The target is a glyoxylase-like metal-dependent hydrolase (beta-lactamase superfamily II) from Oscillospiraceae.

Target sequence: MKIITDRTMQFGNIRFFCASVGNSPMSCYVLRGRDGDMLIDTGMPIVYKRLAEYISGFDIRYIFLTHAHVDHDGSAERLRRETGAEIILGERDRELIGHYGRQPVRATSSRYRLRNIQQNICGRMKLFSTRPYAPDILVGSGDRHILGELGFDAETVPLPGHTLGSMGVLSEGVLYCGDAFTAMWGKPDITPHATSIAAMEKSLRRILEISPEWLATGHGLPVKMQDARPVIRRYLLMRGERVLK

Starting minibinder sequence: MEKYEEFFNVLKSFSGPFIMLSEERIKEIFEEFLKDNADVKFKSKEEKFAKFLYRAFKAVKEVREKQ

Backbone model:
Amino acid sequence: MKIITDRTMQFGNIRFFCASVGNSPMSCYVLRGRDGDMLIDTGMPIVYKRLAEYISGFDIRYIFLTHAHVDHDGSAERLRRETGAEIILGERDRELIGHYGRQPVRATSSRYRLRNIQQNICGRMKLFSTRPYAPDILVGSGDRHILGELGFDAETVPLPGHTLGSMGVLSEGVLYCGDAFTAMWGKPDITPHATSIAAMEKSLRRILEISPEWLATGHGLPVKMQDARPVIRRYLLMRGERVLK
Amino acid sequence: MEKYEEFFNVLKSFSGPFIMLSEERIKEIFEEFLKDNADVKFKSKEEKFAKFLYRAFKAVKEVREKQ
């Protein structure tokens, strides 16, 4: 397992933990707050010990899950028990806890067709199911200000598509966007699959409208919006052409 | 028709249950799958992959039961 953090590589002031198992990076982040800190995503169960070591230097009071897939919520229950943190999740992802197959996915490109089949089968077979957890706070599209009430200079950003309840965090020019977009190996790219392609494309337009300085994605290293923007625009242009044809 | 390397690369491109299987074991499963399905006409590469994938799941389950 290869670990990269903000202690060895810097991307603005972003506090991150990126763990690679094989060729599959999983990214977690820490947001500092007035009354304690927030962990954004928890990786798969296999990263638990290394992630716990990384966050031991922080006072984690909240665990914000961008969405309920095993590579993001997989260590949430163990870390909640260890830290006493409250779990925050988008309300439309509650159904996915322990039941990832409830939101089947579609490939965003023909090159991902076999990967998409694998994702759906893994969801139905419940292999690598997370330990069940009960979110303490469910957030919907109307809950933009809840993070401010919890002591963070931050707001929630609905980013449905990859999952229906996918939720981002916008803070100080950084959008922590989960799998609404990806940056595997530091290269900006469209996420391989989504439950709703149409919703995902609307969320990509929202990312363009926000135009943060940085995207902190669920997979890989943080990227500048200036590097992500042409990738997003090219994808959306090609989608427009396919629809007209 | 479909290449072993393509199916293997998809299995290994996702950090999932198949990390429990050695490369040698995955090759063995694929060879057995081809032998057992030599006379089968799959409707698509996707159908063939899905059937191969279920065999790989069975092997992962067997490893878990021994632990």

No experiments stand behind these structures or binding outcomes; all are computed predictions.

## Step 1: F49Y

Bearing the F49Y replacement, the binder was predicted to bind with about unchanged strength. In its third helix, Phe49 had rested against the target's Leu114, Ile117 and Gln118. Tyrosine kept Leu114, lost Ile117 and hydrogen-bonded to Gln118, while binder Val10 lost its backbone hydrogen bond to that glutamine. These changes may have cancelled out, and the starting design remained the current lead.

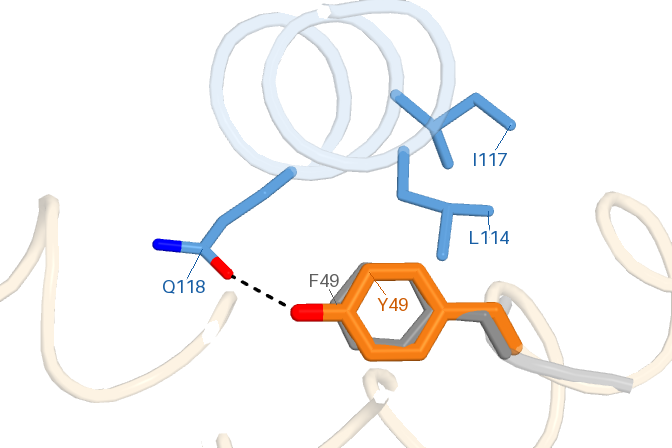
F49Y, with the old side chain in gray, the new one in orange and target Leu114, Ile117 and Gln118 in blue. The close-ups each come from a single predicted structure, whose polar contacts are dashed; the text follows the consensus of the predictions, so the two can differ.

## Step 2: E46V

Taken alone, the E46V variant was expected to bind far less tightly than the current lead. Glu46, in binder helix 3, had formed a salt bridge with target Arg113 and leaned on Ile117. Short, uncharged valine probably could not stand in for it, although the variant could not be placed reliably on the target. Glutamate stayed.

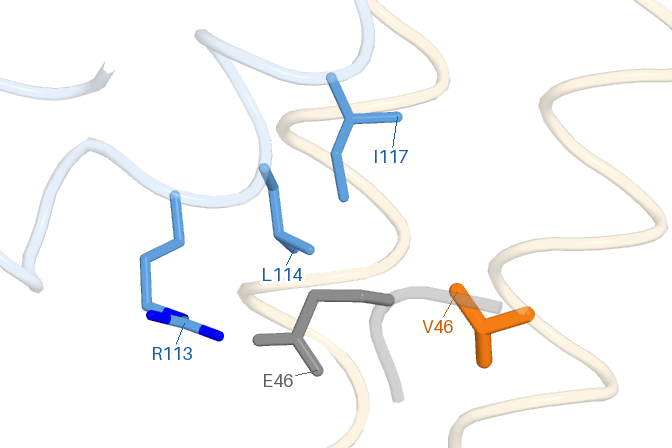
E46V, laid onto the earlier design's pose, beside target Arg113, Leu114 and Ile117.

## Step 3: I19Y

The binder with I19Y was a stronger predicted hit than the current lead. Its loop residue Ile19 had only grazed target Val21 and Ile46, whereas tyrosine settled against both and reached Met44. Binder Phe14 also gained contact with target Gln119. The larger ring seemed to cover a hydrophobic patch that isoleucine could hardly reach, and I19Y was carried forward.

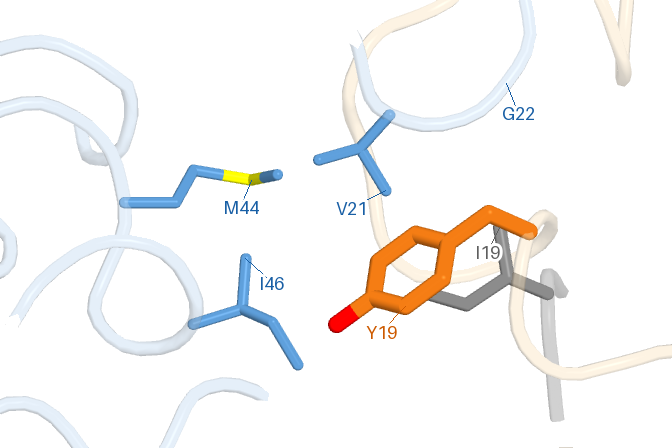
I19Y beside target Val21, Gly22, Met44 and Ile46.

## Step 4: Y54F/R64K

Predicted affinity for the Y54F/R64K variant stayed about the same. In binder helix 3, Phe54 preserved tyrosine's contacts with target Ile121 and Met125, suggesting that the hydroxyl mattered little. Binder Arg64 had touched target Leu127 and Phe128 and hydrogen-bonded to the Leu127 backbone. Lysine made no lasting contact, yet the pair showed no clear cost. Neither replacement was kept.

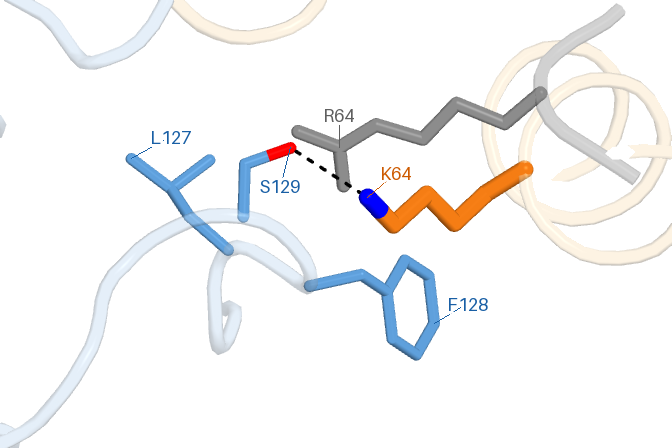
R64K beside target Leu127, Phe128 and Ser129.

## Step 5: L11Q

For predicted binding, L11Q was very harmful. Leu11, in binder helix 1, had merely brushed target Gln118, and glutamine formed a hydrogen bond to it. However, the binder's Phe14, Phe18 and Tyr19 lost contact with target Gln119, Gln118 and Ile46, respectively. Leucine may have helped hold the binder's loop in position, and it was retained.

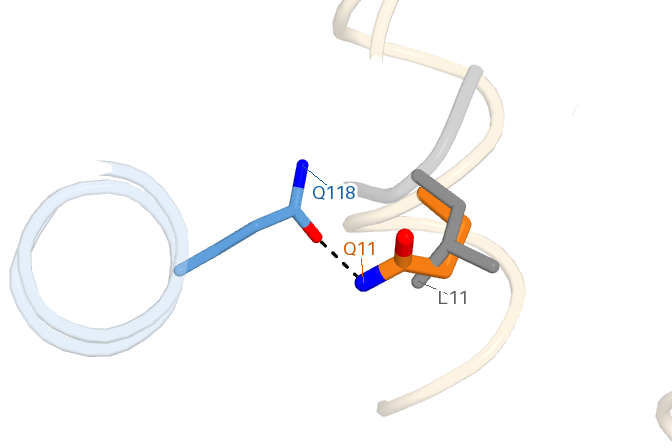
L11Q beside target Gln118.

## Step 6: E6Y

Bearing E6Y, the binder was predicted to bind less strongly. Both side chains lay against target Leu114 from helix 1. Elsewhere, binder Ser13 gained a hydrogen bond to target Arg115, but backbone hydrogen bonds from binder Val10 to target Gln118 and from binder Lys12 to target Asn23 disappeared. The bulky ring may have nudged the helix, and the replacement was dropped.

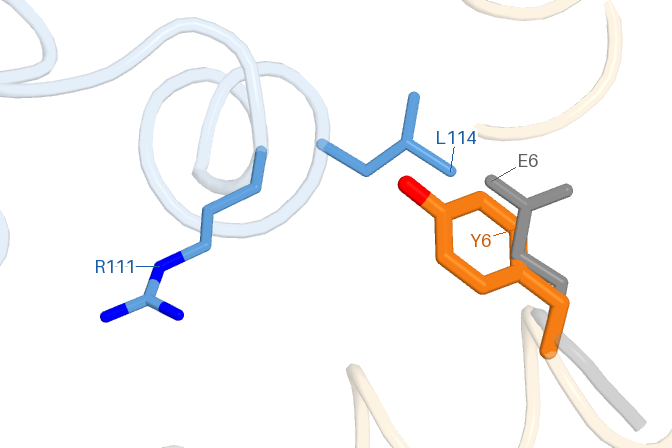
E6Y beside target Arg111 and Leu114.

## Step 7: F49S

On its own, F49S was expected to leave the binder far weaker than the current lead. No dependable bound arrangement emerged. Small, polar serine presumably could not cover the surface that phenylalanine had occupied across target Leu114, Ile117 and Gln118. The binder kept Phe49.

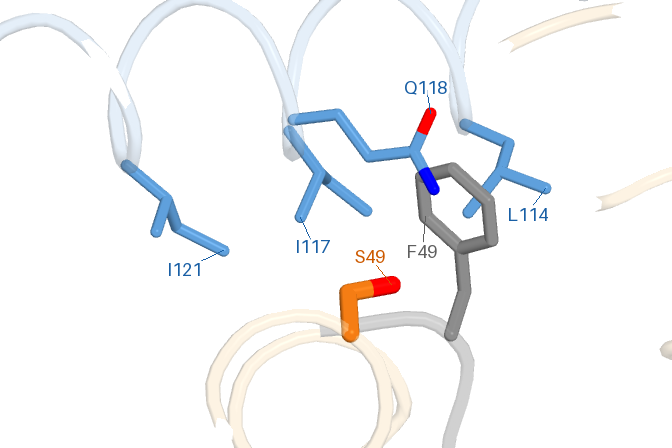
F49S beside target Leu114, Ile117, Gln118 and Ile121.

## Step 8: F57L

The binder with F57L was a stronger computed hit and became the current lead. In helix 3, leucine kept phenylalanine's contacts with target Cys122, Met125 and Leu127 but gave up Ile121. Binder Tyr54 lost target Met125, and binder Arg64 switched its hydrogen bond from the target's Leu127 backbone to Ser129. A smaller hydrophobic residue may have fitted more comfortably, though the contacts alone did not explain the gain.

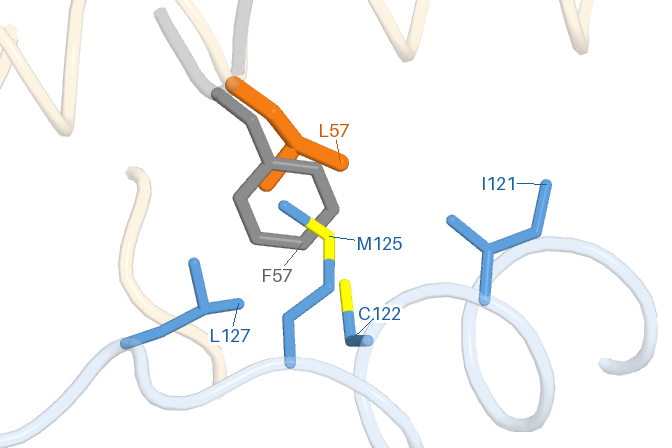
F57L beside target Ile121, Cys122, Met125 and Leu127.

## Step 9: V10Q

Predicted affinity for the V10Q variant went down. In binder helix 1, glutamine still touched target Leu114 and Arg115, and its own hydrogen bond to Gln118 replaced valine's backbone one. Binder Arg64 regained its bond to the target's Leu127 backbone, but binder Glu46 and Leu57 lost target Leu114 and Cys122, respectively. Compact valine perhaps let the helices sit closer, and it stayed.

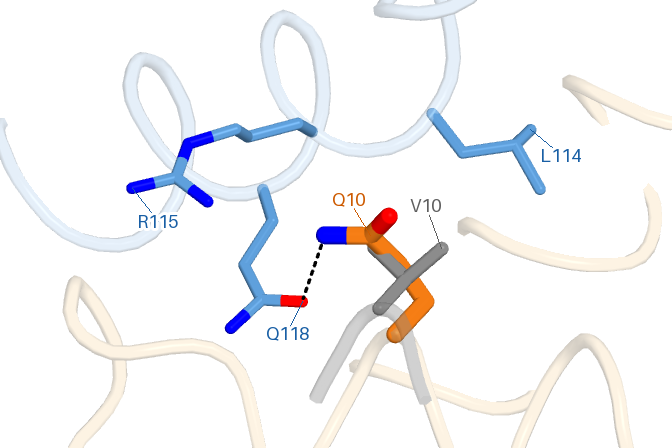
V10Q beside target Leu114, Arg115 and Gln118.

## Step 10: K3N/F14G

For modelled binding, K3N/F14G was beneficial, and both replacements were carried forward. Binder position 3 had no stable target contact before or after. In the loop, Phe14 had lain against target Gln118 and Gln119, while glycine only skimmed Ser24, Arg115 and Gln118. Binder Phe18 gained target Cys122, and binder Arg64 traded its bond to target Ser129 for one to the Leu127 backbone. Glycine may have let the loop resettle, but neither replacement was tested alone.

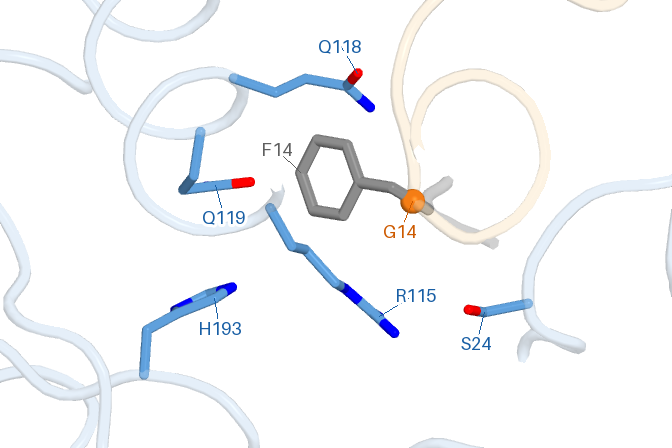
F14G beside target Ser24, Arg115, Gln118, Gln119 and His193.

## Step 11: S22D

Bearing S22D, the binder was predicted to bind about as strongly as before. Neither residue engaged the target consistently from this loop position, which probably explained why the added charge mattered little. Binder Arg64 picked up a hydrogen bond to target Ser129, but the current lead stood.

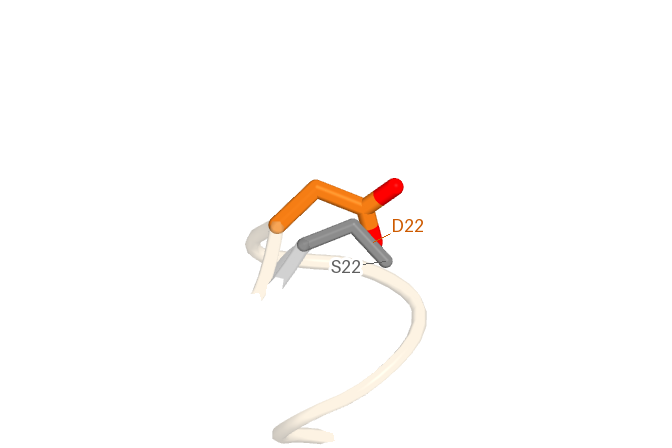
S22D, with no target residue near enough to be drawn.

## Step 12: F49Q

Taken alone, the F49Q variant was expected to bind far less tightly, and it was discarded. As with serine, its position on the target was uncertain. Glutamine is longer but still polar, which suggested that the surface around target Leu114, Ile117 and Gln118 needed a broad, largely nonpolar partner.

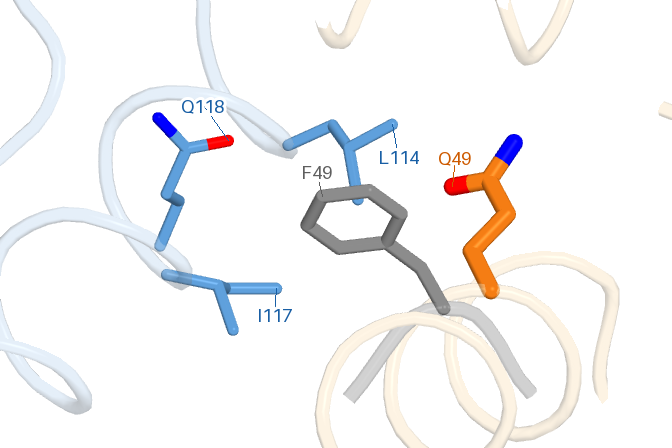
F49Q beside target Leu114, Ile117 and Gln118.

## Step 13: S13E

The binder with S13E was predicted to be a hit comparable to the current lead. Ser13, at the end of binder helix 1, had lightly touched target Ser24 and Arg115. Glutamate hydrogen-bonded to Ser24 through its backbone, while binder Glu46 lost target Leu114. The new charge apparently found no partner, and serine stayed.

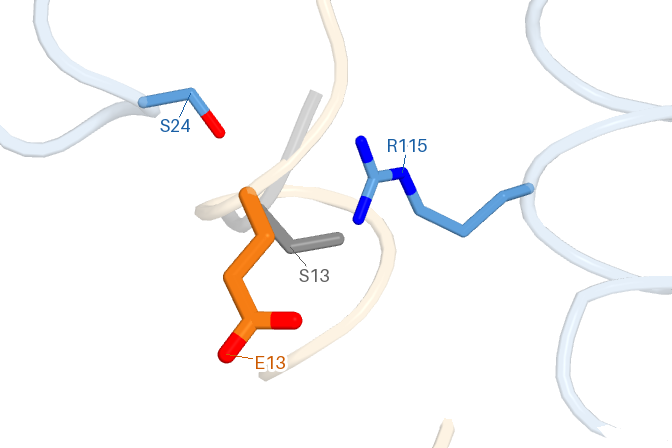
S13E beside target Ser24 and Arg115.

## Step 14: F18P

Predicted affinity for the F18P variant fell. The binder's loop residue Phe18 had nestled against target Gln118 and Cys122; proline scarcely reached Gln118, and neighbouring Pro17 lost target Leu127. Binder Leu57 and Lys61 gained target Phe128 and Leu127, respectively, apparently too little to offset a missing aromatic ring and a more constrained backbone. Phenylalanine was retained.

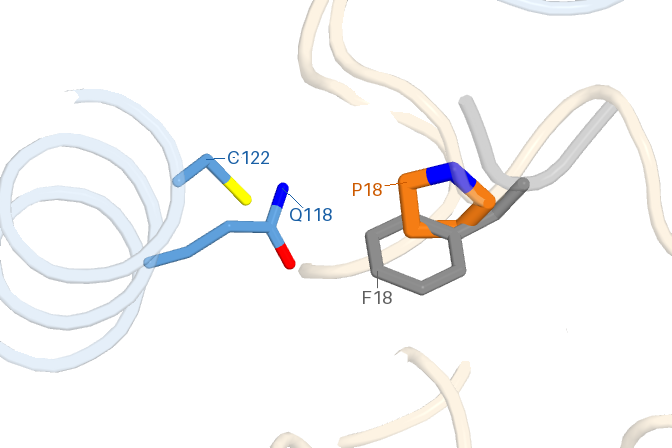
F18P beside target Gln118 and Cys122.

## Step 15: Y54H

For predicted binding, Y54H was largely inconsequential. Histidine maintained tyrosine's contact from helix 3 to target Ile121, although binder Phe18 lost target Cys122. A smaller, more polar ring seemed adequate here, but it was not adopted.

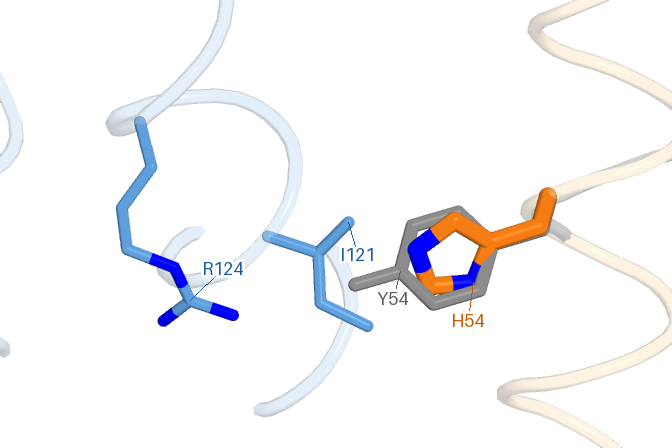
Y54H beside target Ile121 and Arg124.

## Step 16: E46Y/R64W

Bearing E46Y/R64W, the binder was predicted to bind far less strongly. At opposite ends of its third helix, Glu46 had touched target Leu114 and Ile117, and Arg64 had hydrogen-bonded to the target backbone at Lys126 and Leu127. Neither aromatic replacement held a contact. Binder Val10 also lost its bond to target Gln118, and binder Leu57 lost target Met125. The bulky rings may have unseated the helix, but the blame could not be divided between them. Both were dropped.

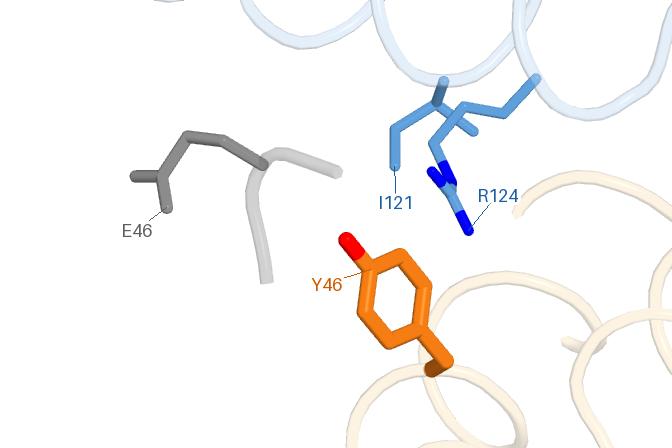
E46Y, with the old binder laid onto the new pose, beside target Ile121 and Arg124.

## The final design

The best design overall carried K3N/F14G/I19Y/F57L and was predicted to bind far better than the start, with a confidently modelled interface.

Final sequence: MENYEEFFNVLKSGSGPFYMLSEERIKEIFEEFLKDNADVKFKSKEEKFAKFLYRALKAVKEVREKQ

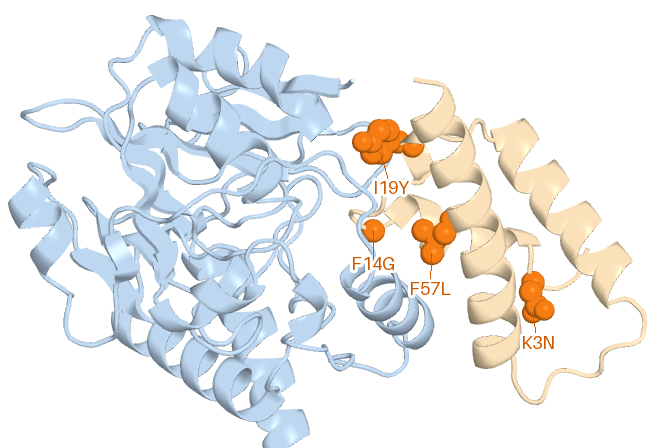
The whole final complex, with the target pale blue, the binder pale orange and side chains that differ from the start as orange spheres.

## What this target wants

The predictions favor hydrophobic coverage of the target from Leu114 to Phe128, supplied mainly by the binder's Phe7, Val10, Pro17, Phe18, Phe49, Leu53 and Leu57. On the binder, they prefer an aromatic ring at 49, leucine over phenylalanine at 57, and phenylalanine at 18. Tyrosine at 19 extends the interface to target Val21, Met44 and Ile46, and binder Ser15 adds a hydrogen bond to target Asp71.

They also favor keeping binder Glu46, although its salt bridge was absent from the final model, so charge may not be the reason. The binder's Gly14 is supported only together with Asn3. Its position 54 accepted other rings, 13 and 22 tolerated acidic residues, and Arg64's hydrogen bonding appeared dispensable when lysine came paired with Phe54.

The predictions argue against serine or glutamine at binder position 49, glutamine at 10 or 11, valine at 46, tyrosine at 6, proline at 18, and large aromatics at 46 and 64 together. They give little reason to pursue a new hydrogen bond at the expense of the surrounding packing.